# Reading an antibody interface with a Rhizobium monooxygenase

The starting design is an antibody Fv modelled against an antibiotic biosynthesis monooxygenase from Rhizobium.

Target sequence: MSQQLTVIAHLVTWPEKVDEAKTAMLLLIEKTRSEDGCVDYDLHQDNDNPMEFTFYEIWKNRQAWEEHMEMPYLKEFVARGDEFFEIEPKIRFMAMISGRR

Starting design: VH: EVQLLESGGGLVQPGGSLRLSCAASGFVIGILRMSWVRQAPGKGLEWVSSIRFAGKYTYYADSVKGRFTISRDNSKNTLYLQMNSLRAEDTAVYYCARVAVYWENNDEHIDVWGQGTTVTVSS VL: QAVLTQPASLSASPGASASLTCTLRSGFNVGEYAVYWYQQKPGSPPQYLLRYKSDSSKQQGSGVPSRFSGSKDASANAGILLISGLQSEDEADYYCMIADSNRLVFGGGTKLTVL

The predicted pose of the binder on its target:
Amino acid sequence: MSQQLTVIAHLVTWPEKVDEAKTAMLLLIEKTRSEDGCVDYDLHQDNDNPMEFTFYEIWKNRQAWEEHMEMPYLKEFVARGDEFFEIEPKIRFMAMISGRR
Amino acid sequence: EVQLLESGGGLVQPGGSLRLSCAASGFVIGILRMSWVRQAPGKGLEWVSSIRFAGKYTYYADSVKGRFTISRDNSKNTLYLQMNSLRAEDTAVYYCARVAVYWENNDEHIDVWGQGTTVTVSS
Amino acid sequence: QAVLTQPASLSASPGASASLTCTLRSGFNVGEYAVYWYQQKPGSPPQYLLRYKSDSSKQQGSGVPSRFSGSKDASANAGILLISGLQSEDEADYYCMIADSNRLVFGGGTKLTVL
């Protein structure tokens, strides 16, 4: 049985693009949460640095995350990435070892 | 399996042009910086160019600036290098390279290399 | 401009250790950079070995044996690749690299011979 996959994606917007990028990222939430393999998909903004955002994601397995990356709405969002983001997304893949509450 | 496969190398006269392609498989290039690195016969590695994940920002070594153009088509998972006004010193194996960003420090490095395609510029 | 200098060649015996240096040009401080190391065997592309910035900020490449390790010599302004327990398959060219201002800077490479 495949273990669930945790994905942490960290994003840094251009200073002048915070609101536009936030709006575009929020539009991903409902669509992504509707994917069969999506367990959690939550967007966070840093409390001190409004340009910094983090997606906290849990997927049923690695394949589910790979299928997510092929969705048209995600590809369209990533294609606008230089418009919104100052650097490439920093992505980490992890396994939850403590269990969920 | 993660792979990068270059193509488009060949023999060309000085002043000529070539377009290199790099097909990526096993990962999505659209979230990653990509680079070209070359190696002249019997010589070391030389960074040529890099392009950011969505393609707007590009960077070039001084030796190729104005002659080479890096581009990408993320819908085809493919990286390109247009090489114009070729010179004998451009003779090299050209590697396509995937750039990773280290989480804590935003430093960049190459974690995947292609097999290379050979460009020979001679009269 | 940042420049990395490596000795052209180094020889060592099987089972011994080799210490490969990568010196950063005066005017730049090696302590401010992560130093990346690559191995290249004849006829093959380079392969990522490891990253070293500090003891608390380092990374081993996937599948790279623990006998490969990184360090720095601050007094020499240099990164160091240590290969212990040398094996014949370690005979290769070794390149160091740093990222500086959206550019990647490679050293000239060291040919390691295991005899």
């Amino acid at each position: 049985m495949s273990q669930q996959l945790t994905v942490i994606a960290h994003l840094v917007t251009w200073p002048e693009k915070v609101d536009e990028a936030k709006t575009a990222m929020l539009l991903l939430i409902e669509k992504t949460r509707s994917e069969d393999g999506c367990v959690d998909y939550d967007l966070h903004q840093d409390n001190d640095n409004p340009m910094e955002f983090t997606f906290y994601e849990i997927w049923k397995n690695r394949q589910a995350w790979e299928e997510h990356m092929e969705m048209p709405y995600l590809k369209e969002f990533v294609a606008r990435g230089d418009e919104f983001f100052e650097i490439e997304p920093k992505i980490r893949f992890m396994a939850m070892i403590s269990g969920r509450r | 399996e993660v792979q990068l496969l270059e193509s488009g190398g060949g023999l060309v006269q000085p002043g000529g042009s070539l377009r290199l392609s790099c097909a990526a498989s096993g990962f999505v290039i659209g979230i990653l910086r990509m680079s070209w690195v070359r190696q002249a016969p019997g010589k070391g590695l030389e960074w040529v160019s890099s392009i950011r994940f969505a393609g707007k920002y590009t960077y070039y070594a001084d030796s190729v600036k104005g002659r080479f153009t890096i581009s990408r088509d993320n819908s085809k998972n493919t990286l390109y290098l247009q090489m114009n006004s070729l010179r004998a010193e451009d003779t090299a194996v050209y590697y396509c390279a995937r750039v990773a960003v280290y989480w804590e420090n935003n430093d960049e490095h190459i974690d995947v290399w292609g097999q290379g395609t050979t460009v020979t510029v001679s009269s | 401009q940042a420049v990395l200098t490596q000795p052209a060649s180094l020889s060592a015996s099987p089972g011994a250790s080799a210490s490969l240096t990568c010196t950063l040009r005066s005017g730049f401080n090696v302590g401010e950079y992560a130093v990346y190391w690559y191995q290249q065997k004849p006829g093959s592309p380079p392969q990522y070995l490891l990253r070293y910035k500090s003891d608390s900020s380092k990374q081993q490449g996937s599948g790279v044996p623990s006998r490969f390790s990184g360090s720095k010599d601050a007094s020499a302004n240099a990164g160091i690749l240590l290969i212990s327990g040398l094996q014949s398959e370690d005979e290769a060219d070794y390149y160091c690299m740093i990222a500086d201002s959206n550019r990647l800077v490679f050293g000239g490479g060291t040919k390691l011979t295991v005899l």

Binder residues are labelled VH or VL, the rest belong to the target, and numbering runs sequentially along each chain. VH CDR-H2 sits against an acidic patch formed by target D82, E86 and E88, while VH R33 also pairs with E88. In CDR-H3, VH W103 lies across the target's strands.

Every structure and every effect on binding here is a computational prediction, not a measurement. Each design is compared with the parent sequence, the best so far, and only improvements carry forward.

## VH G55K

The backbone of VH G55 hydrogen-bonds to D82 on a target helix. Were the binder to carry lysine here, how would it fare?

Result: Likely far worse than the parent sequence, with no reliable bound arrangement predicted. This turn may need glycine's small size or backbone freedom, however attractive a lysine beside an aspartate looks.

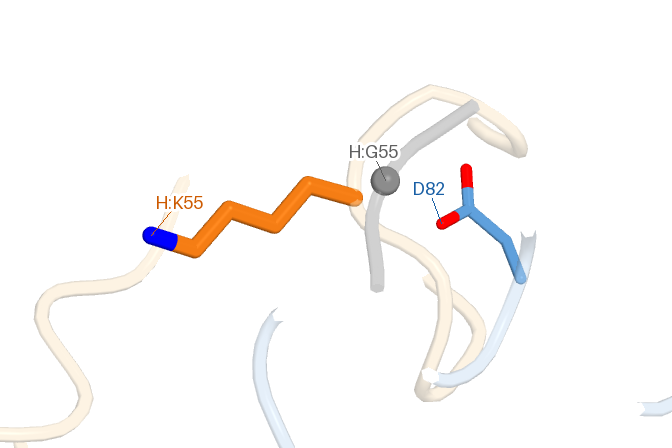
VH G55K near target D82, with the old side chain gray, the new one orange and target residues blue. Each close-up shows one of several predicted models, with close polar atoms joined by dashes; some don't hold up in repeat predictions, and the text doesn't count them.

## VH L32K and G55Y

VH L32 grazes target E88, and VH G55 bonds to D82. If only improvements earn a place, does this pair qualify?

Result: It doesn't; predicted binding falls steeply, and the binder finds no convincing placement. Losing the glycine could again suffice, although the lysine may contribute.

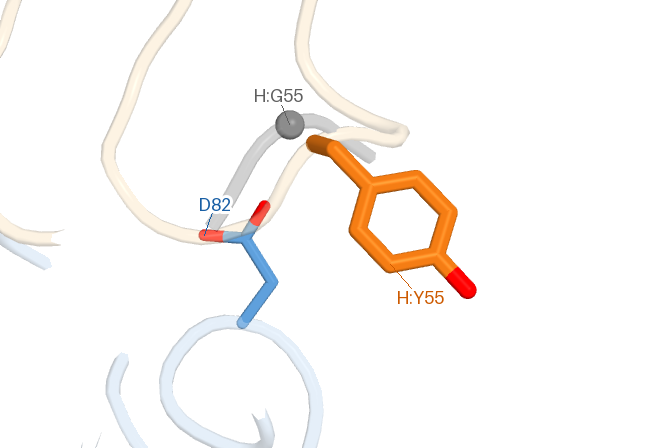
VH G55Y near target D82, laid onto the parent sequence's pose.

## VH G30Y

VH G30, in CDR-H1, only brushes target V78. Is binding enhanced by tyrosine?

Result: Yes, predicted binding is enhanced, and the change is kept. VH Y30 rests against target M69, K75 and V78 and hydrogen-bonds to the M69 backbone. The ring probably covers helical surface that glycine leaves bare.

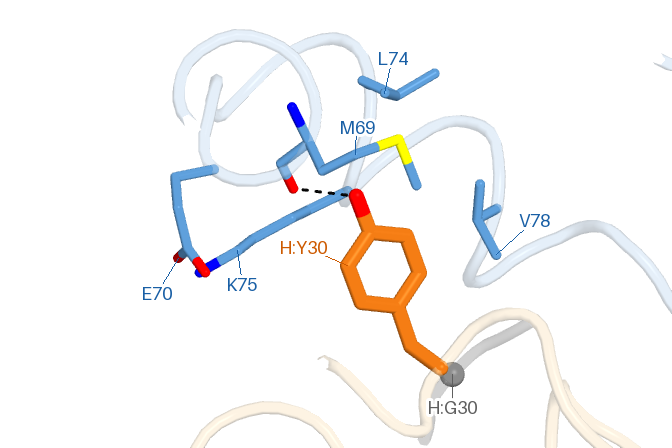
VH G30Y among target M69, E70, L74, K75 and V78.

## VH Y30I and R52E

VH Y30 covers that helical patch. VH R52 forms salt bridges with target D82 and E88 and bonds to the F85 and E86 backbone. How would isoleucine and glutamate fare in their places?

Result: Likely far worse, with no dependable complex predicted. Glutamate amid acidic residues suggests repulsion, but the tyrosine is lost too, so the blame cannot be divided.

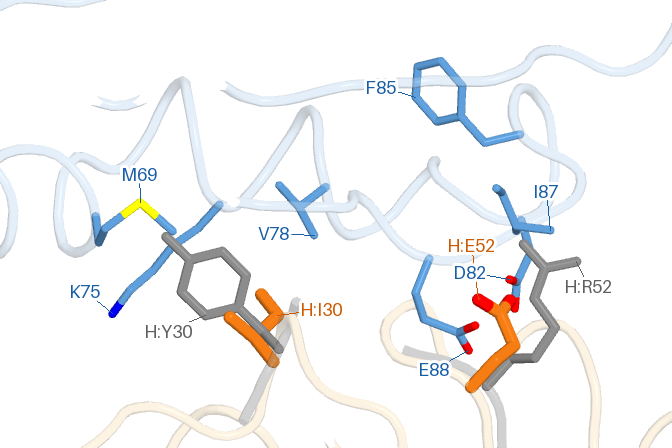
VH Y30I and R52E laid onto the parent sequence's pose, near target M69, V78, D82 and E88.

## VH Y102F and E108L

VH Y102 skims target K90, while VH E108 sits near the similarly charged E88. Do these changes qualify as an improvement?

Result: They do; predicted binding rises sharply, and both carry forward. VH F102 still skims K90, VH L108 lightly meets target I87, and VH V101 gains contact with I87. Relief of charge repulsion is a plausible reason, though neither change is tested alone.

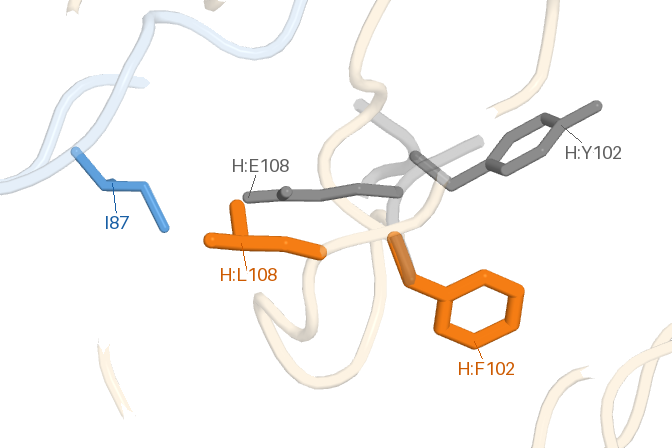
VH Y102F and E108L with target I87.

## VH V101D

VH V101 lies against target I87 and K90. Does aspartate enhance binding?

Result: No, predicted binding is greatly diminished. VH D101 gains a salt bridge to K90 but loses I87. The ion pair probably cannot repay the lost hydrophobic contact and the cost of stripping water from a carboxylate.

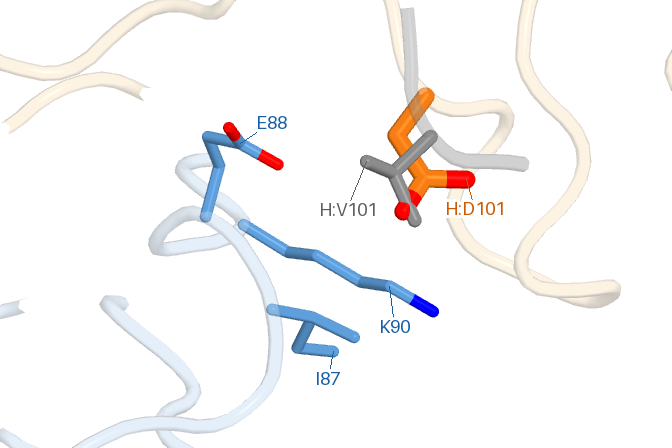
VH V101D beside target I87, E88 and K90.

## VH F102Y and VL A99D

VH F102 scarcely reaches target K90, and VL A99, in CDR-L3, has no stable target contact. How would restoring the tyrosine and adding aspartate compare with the parent sequence?

Result: Likely better, and both changes stay. VH Y102 remains marginal and VL D99 makes no lasting contact, so the contacts do not explain the predicted gain.

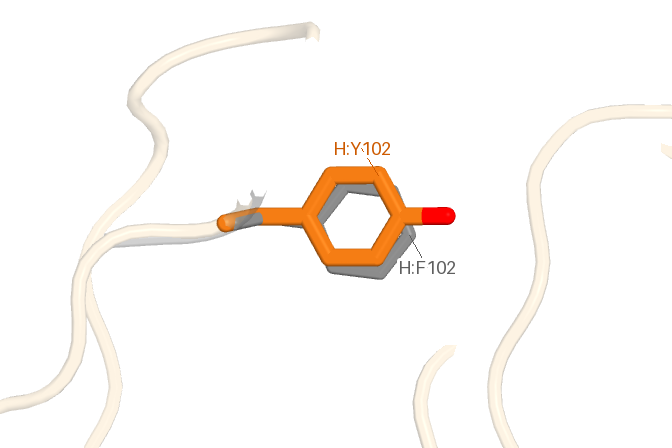
VH F102Y, with no target residue near enough to draw.

## VH H109Y

VH H109, in CDR-H3, makes no persistent contact with the target. Does tyrosine earn a place?

Result: It doesn't; predicted binding is flat. VH Y109 also fails to engage the target, which probably explains the indifference.

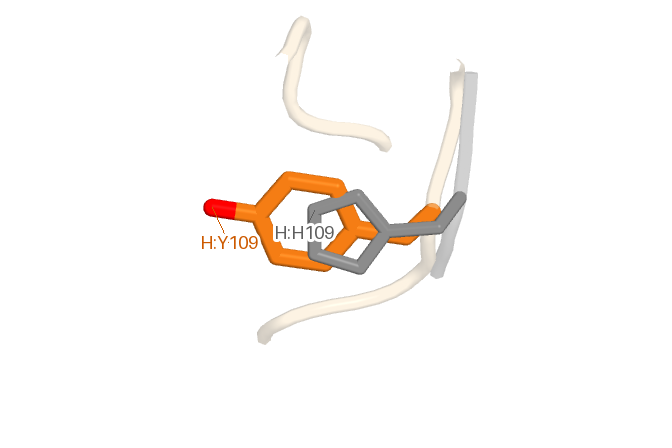
VH H109Y, with no target residue close enough to show.

## VH N105G

VH N105, in the same loop, has no steady partner on the target. Is binding enhanced by glycine?

Result: No, predicted binding is essentially unaltered. VH G105 gains a backbone hydrogen bond to target K90, perhaps offset by greater loop flexibility.

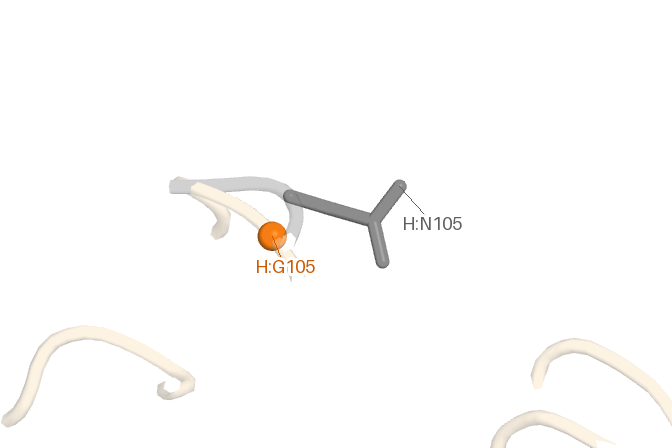
VH N105G, with no target residue in drawing range.

## VH Y57F

VH Y57 leans on target W14 and D82. Were it phenylalanine, how would the binder fare?

Result: Likely on par with the parent sequence. The modelled ring keeps both contacts, suggesting that the hydroxyl matters little, although VH R52 loses its salt bridge to E88.

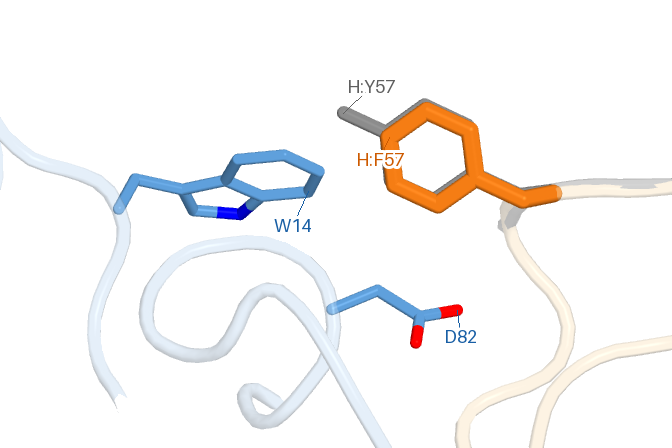
VH Y57F against target W14 and D82.

## VH F53H and N106L

VH F53 nestles among target V78, G81, E88 and P89. VH N106 touches I87 and hydrogen-bonds to K90. Does this pair make the cut?

Result: It doesn't; predicted binding drops heavily. VH H53 loses V78 and P89, VH L106 loses the K90 bond, and VH W103 loses its backbone bond to K90. Poorer hydrophobic packing and a looser hold on the strand may both matter.

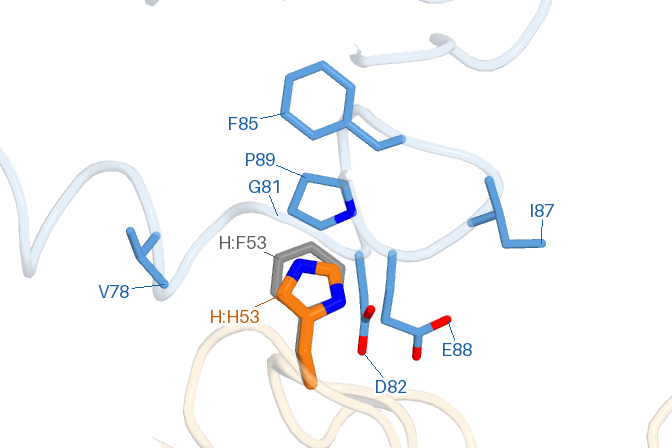
VH F53H among target V78, G81, E88 and P89.

## VH R52S

VH R52 bridges target D82 and E88 and bonds to the loop backbone between them. Does serine enhance binding?

Result: No, predicted binding is diminished. VH S52 manages a hydrogen bond to D82, but seems to lack the reach and charge this acidic loop favors.

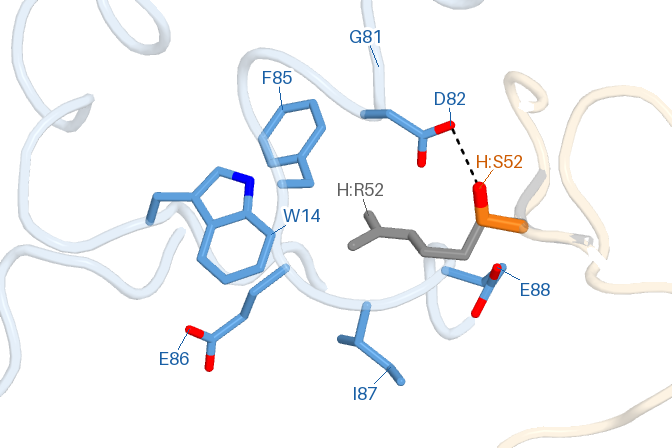
VH R52S facing target D82, F85, E86 and E88.

## VH I31Y and A54S

VH I31 touches target M69, and VH A54 fits against G81 and D82. How would a binder with both changes fare?

Result: It is predicted to bind worse. VH Y31 additionally reaches target P89 and I91, and VH S54 hydrogen-bonds to D82, but VH R52 loses its bond to the E86 backbone. The added contacts may come at the expense of the existing fit.

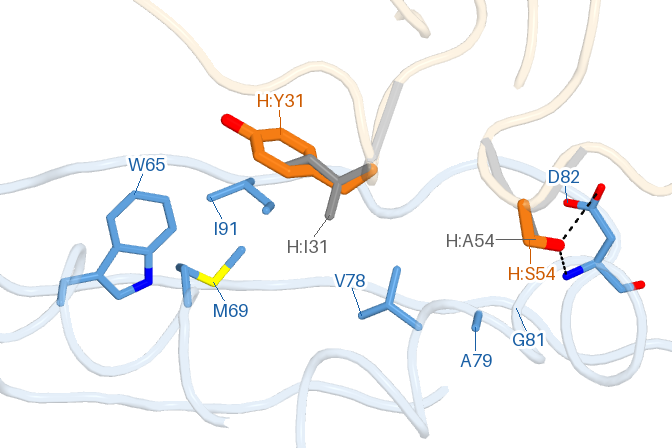
VH I31Y and A54S near target M69, A79, D82 and I91.

## VH I31M and K56Y

VH I31 contacts target M69, while VH K56 rests on D82 and bonds to it through its backbone. Do methionine and tyrosine qualify?

Result: They don't; predicted binding goes down. VH M31 adds target V78 and P89, and VH Y56 keeps the D82 contacts, but the bond from VH R52 to E86 again disappears. Either reshaping VH 31 or removing positive charge near the acidic patch could be responsible.

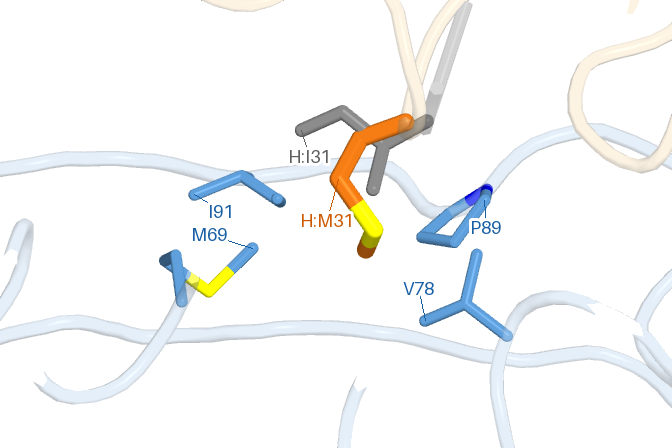
VH I31M near target M69, V78, P89 and I91.

## VH L32Y

VH L32 makes only glancing contact with target E88. Is binding enhanced by tyrosine?

Result: No, it is predicted to stay about the same. VH Y32 is equally peripheral, so its ring apparently adds little.

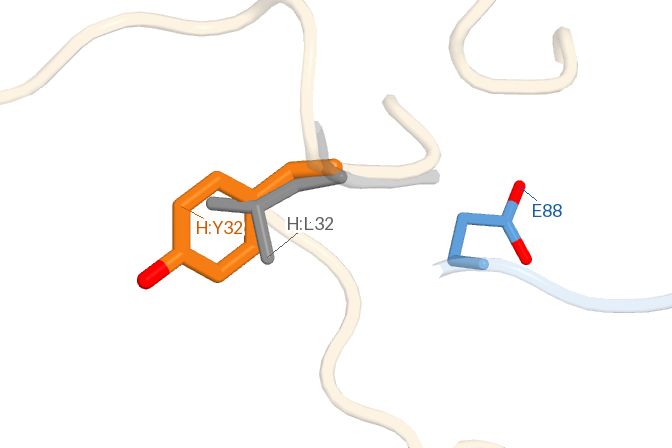
VH L32Y beside target E88.

## VH G55A and Y57R

VH G55 bonds to target D82, and VH Y57 lies against W14 and D82. How would alanine and arginine fare?

Result: Likely worse than the parent sequence. In the model, VH A55 loses its hydrogen bond, while VH R57 keeps both partners and adds a backbone bond to D82. This fits a preference for glycine, without clearing the arginine.

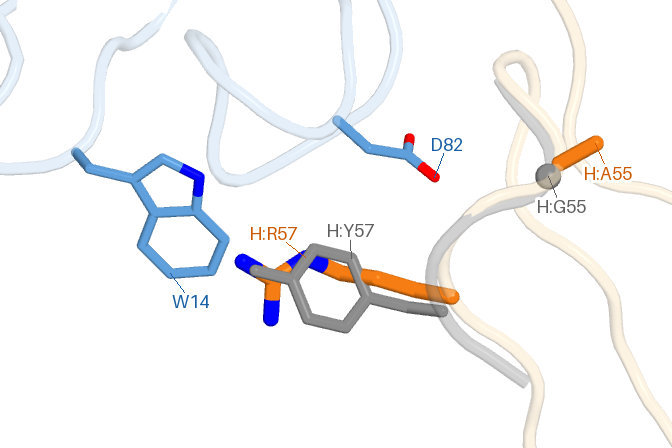
VH G55A and Y57R with target W14 and D82.

## VH I29F

VH I29, in CDR-H1, has no sustained target contact. Does phenylalanine earn a place?

Result: It does; predicted binding goes up, and the change is kept. VH F29 makes no steady contact either, but its neighbor VH V28 now meets target W65 and M69. The ring may reposition the loop, outweighing the lost salt bridge between VH R52 and E88.

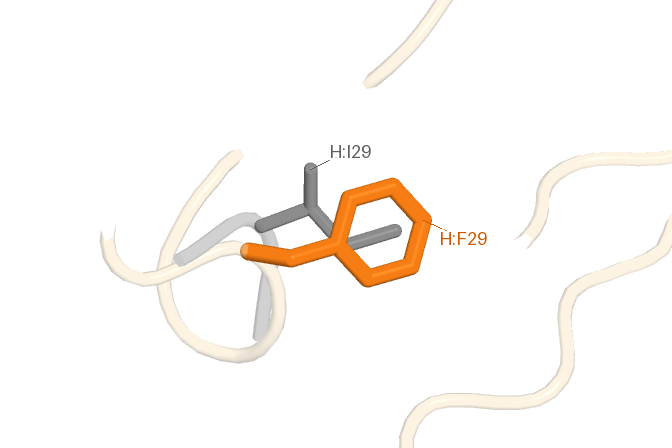
VH I29F, with no target residue near enough to draw.

## VH F53G and W103P

VH F53 sits against target V78, G81, E88 and P89, while VH W103 spans I8, H10, K90, I91 and R92. Is binding enhanced by replacing both?

Result: No, predicted binding is severely diminished. VH G53 disengages, and VH P103 keeps only the R92 contact and a backbone bond to K90. The likely cost is the surface those rings cover, though their shares are unknown.

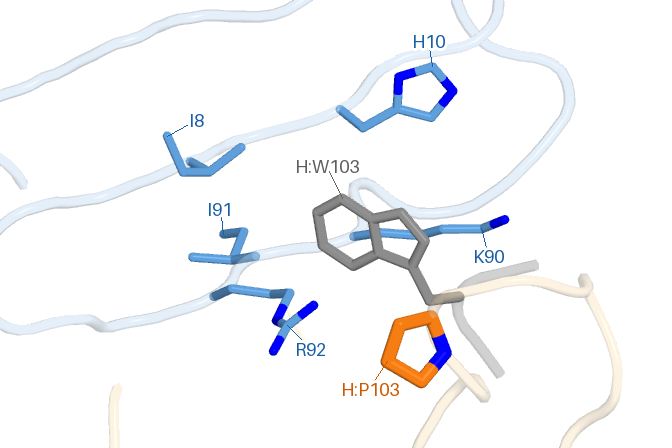
VH W103P over target I8, H10, K90, I91 and R92.

## What this target wants

The best design carries VH I29F, G30Y and E108L with VL A99D. Its interface is confidently modelled, and it is predicted to bind far better than the start.

Final design: VH: EVQLLESGGGLVQPGGSLRLSCAASGFVFYILRMSWVRQAPGKGLEWVSSIRFAGKYTYYADSVKGRFTISRDNSKNTLYLQMNSLRAEDTAVYYCARVAVYWENNDLHIDVWGQGTTVTVSS VL: QAVLTQPASLSASPGASASLTCTLRSGFNVGEYAVYWYQQKPGSPPQYLLRYKSDSSKQQGSGVPSRFSGSKDASANAGILLISGLQSEDEADYYCMIDDSNRLVFGGGTKLTVL

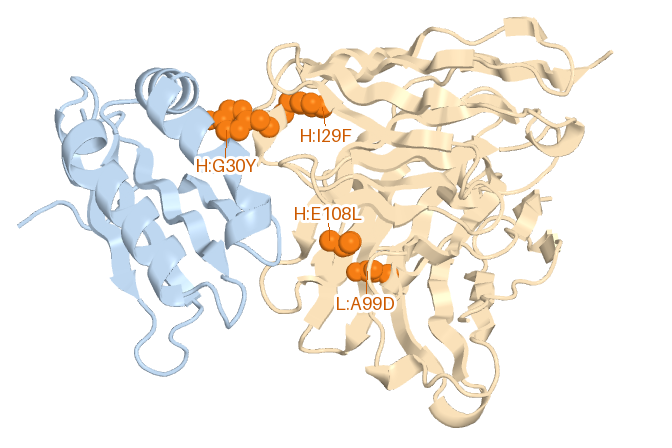
The final complex, with the target pale blue, the binder pale orange and side chains that differ from the start as orange spheres.

The predictions favor aromatic side chains on the target's packing surfaces: VH Y30 on the helical patch at M69 and V78, VH F53 between V78 and P89, and VH W103 across the strands. Support for the latter two comes from paired changes. VH F29 appears to help indirectly.

Around target D82 to E88, they favor a long, positive arginine at VH 52, glycine at VH 55 and hydrophobic valine at VH 101, probably with an uncharged residue at VH 108. Either tyrosine or phenylalanine serves at VH 57.

They disfavor acidic residues facing that patch, side chains at VH 55 and shrinking the central aromatics. An added salt bridge or hydrogen bond does not ensure better predicted binding, so always ask what it displaces.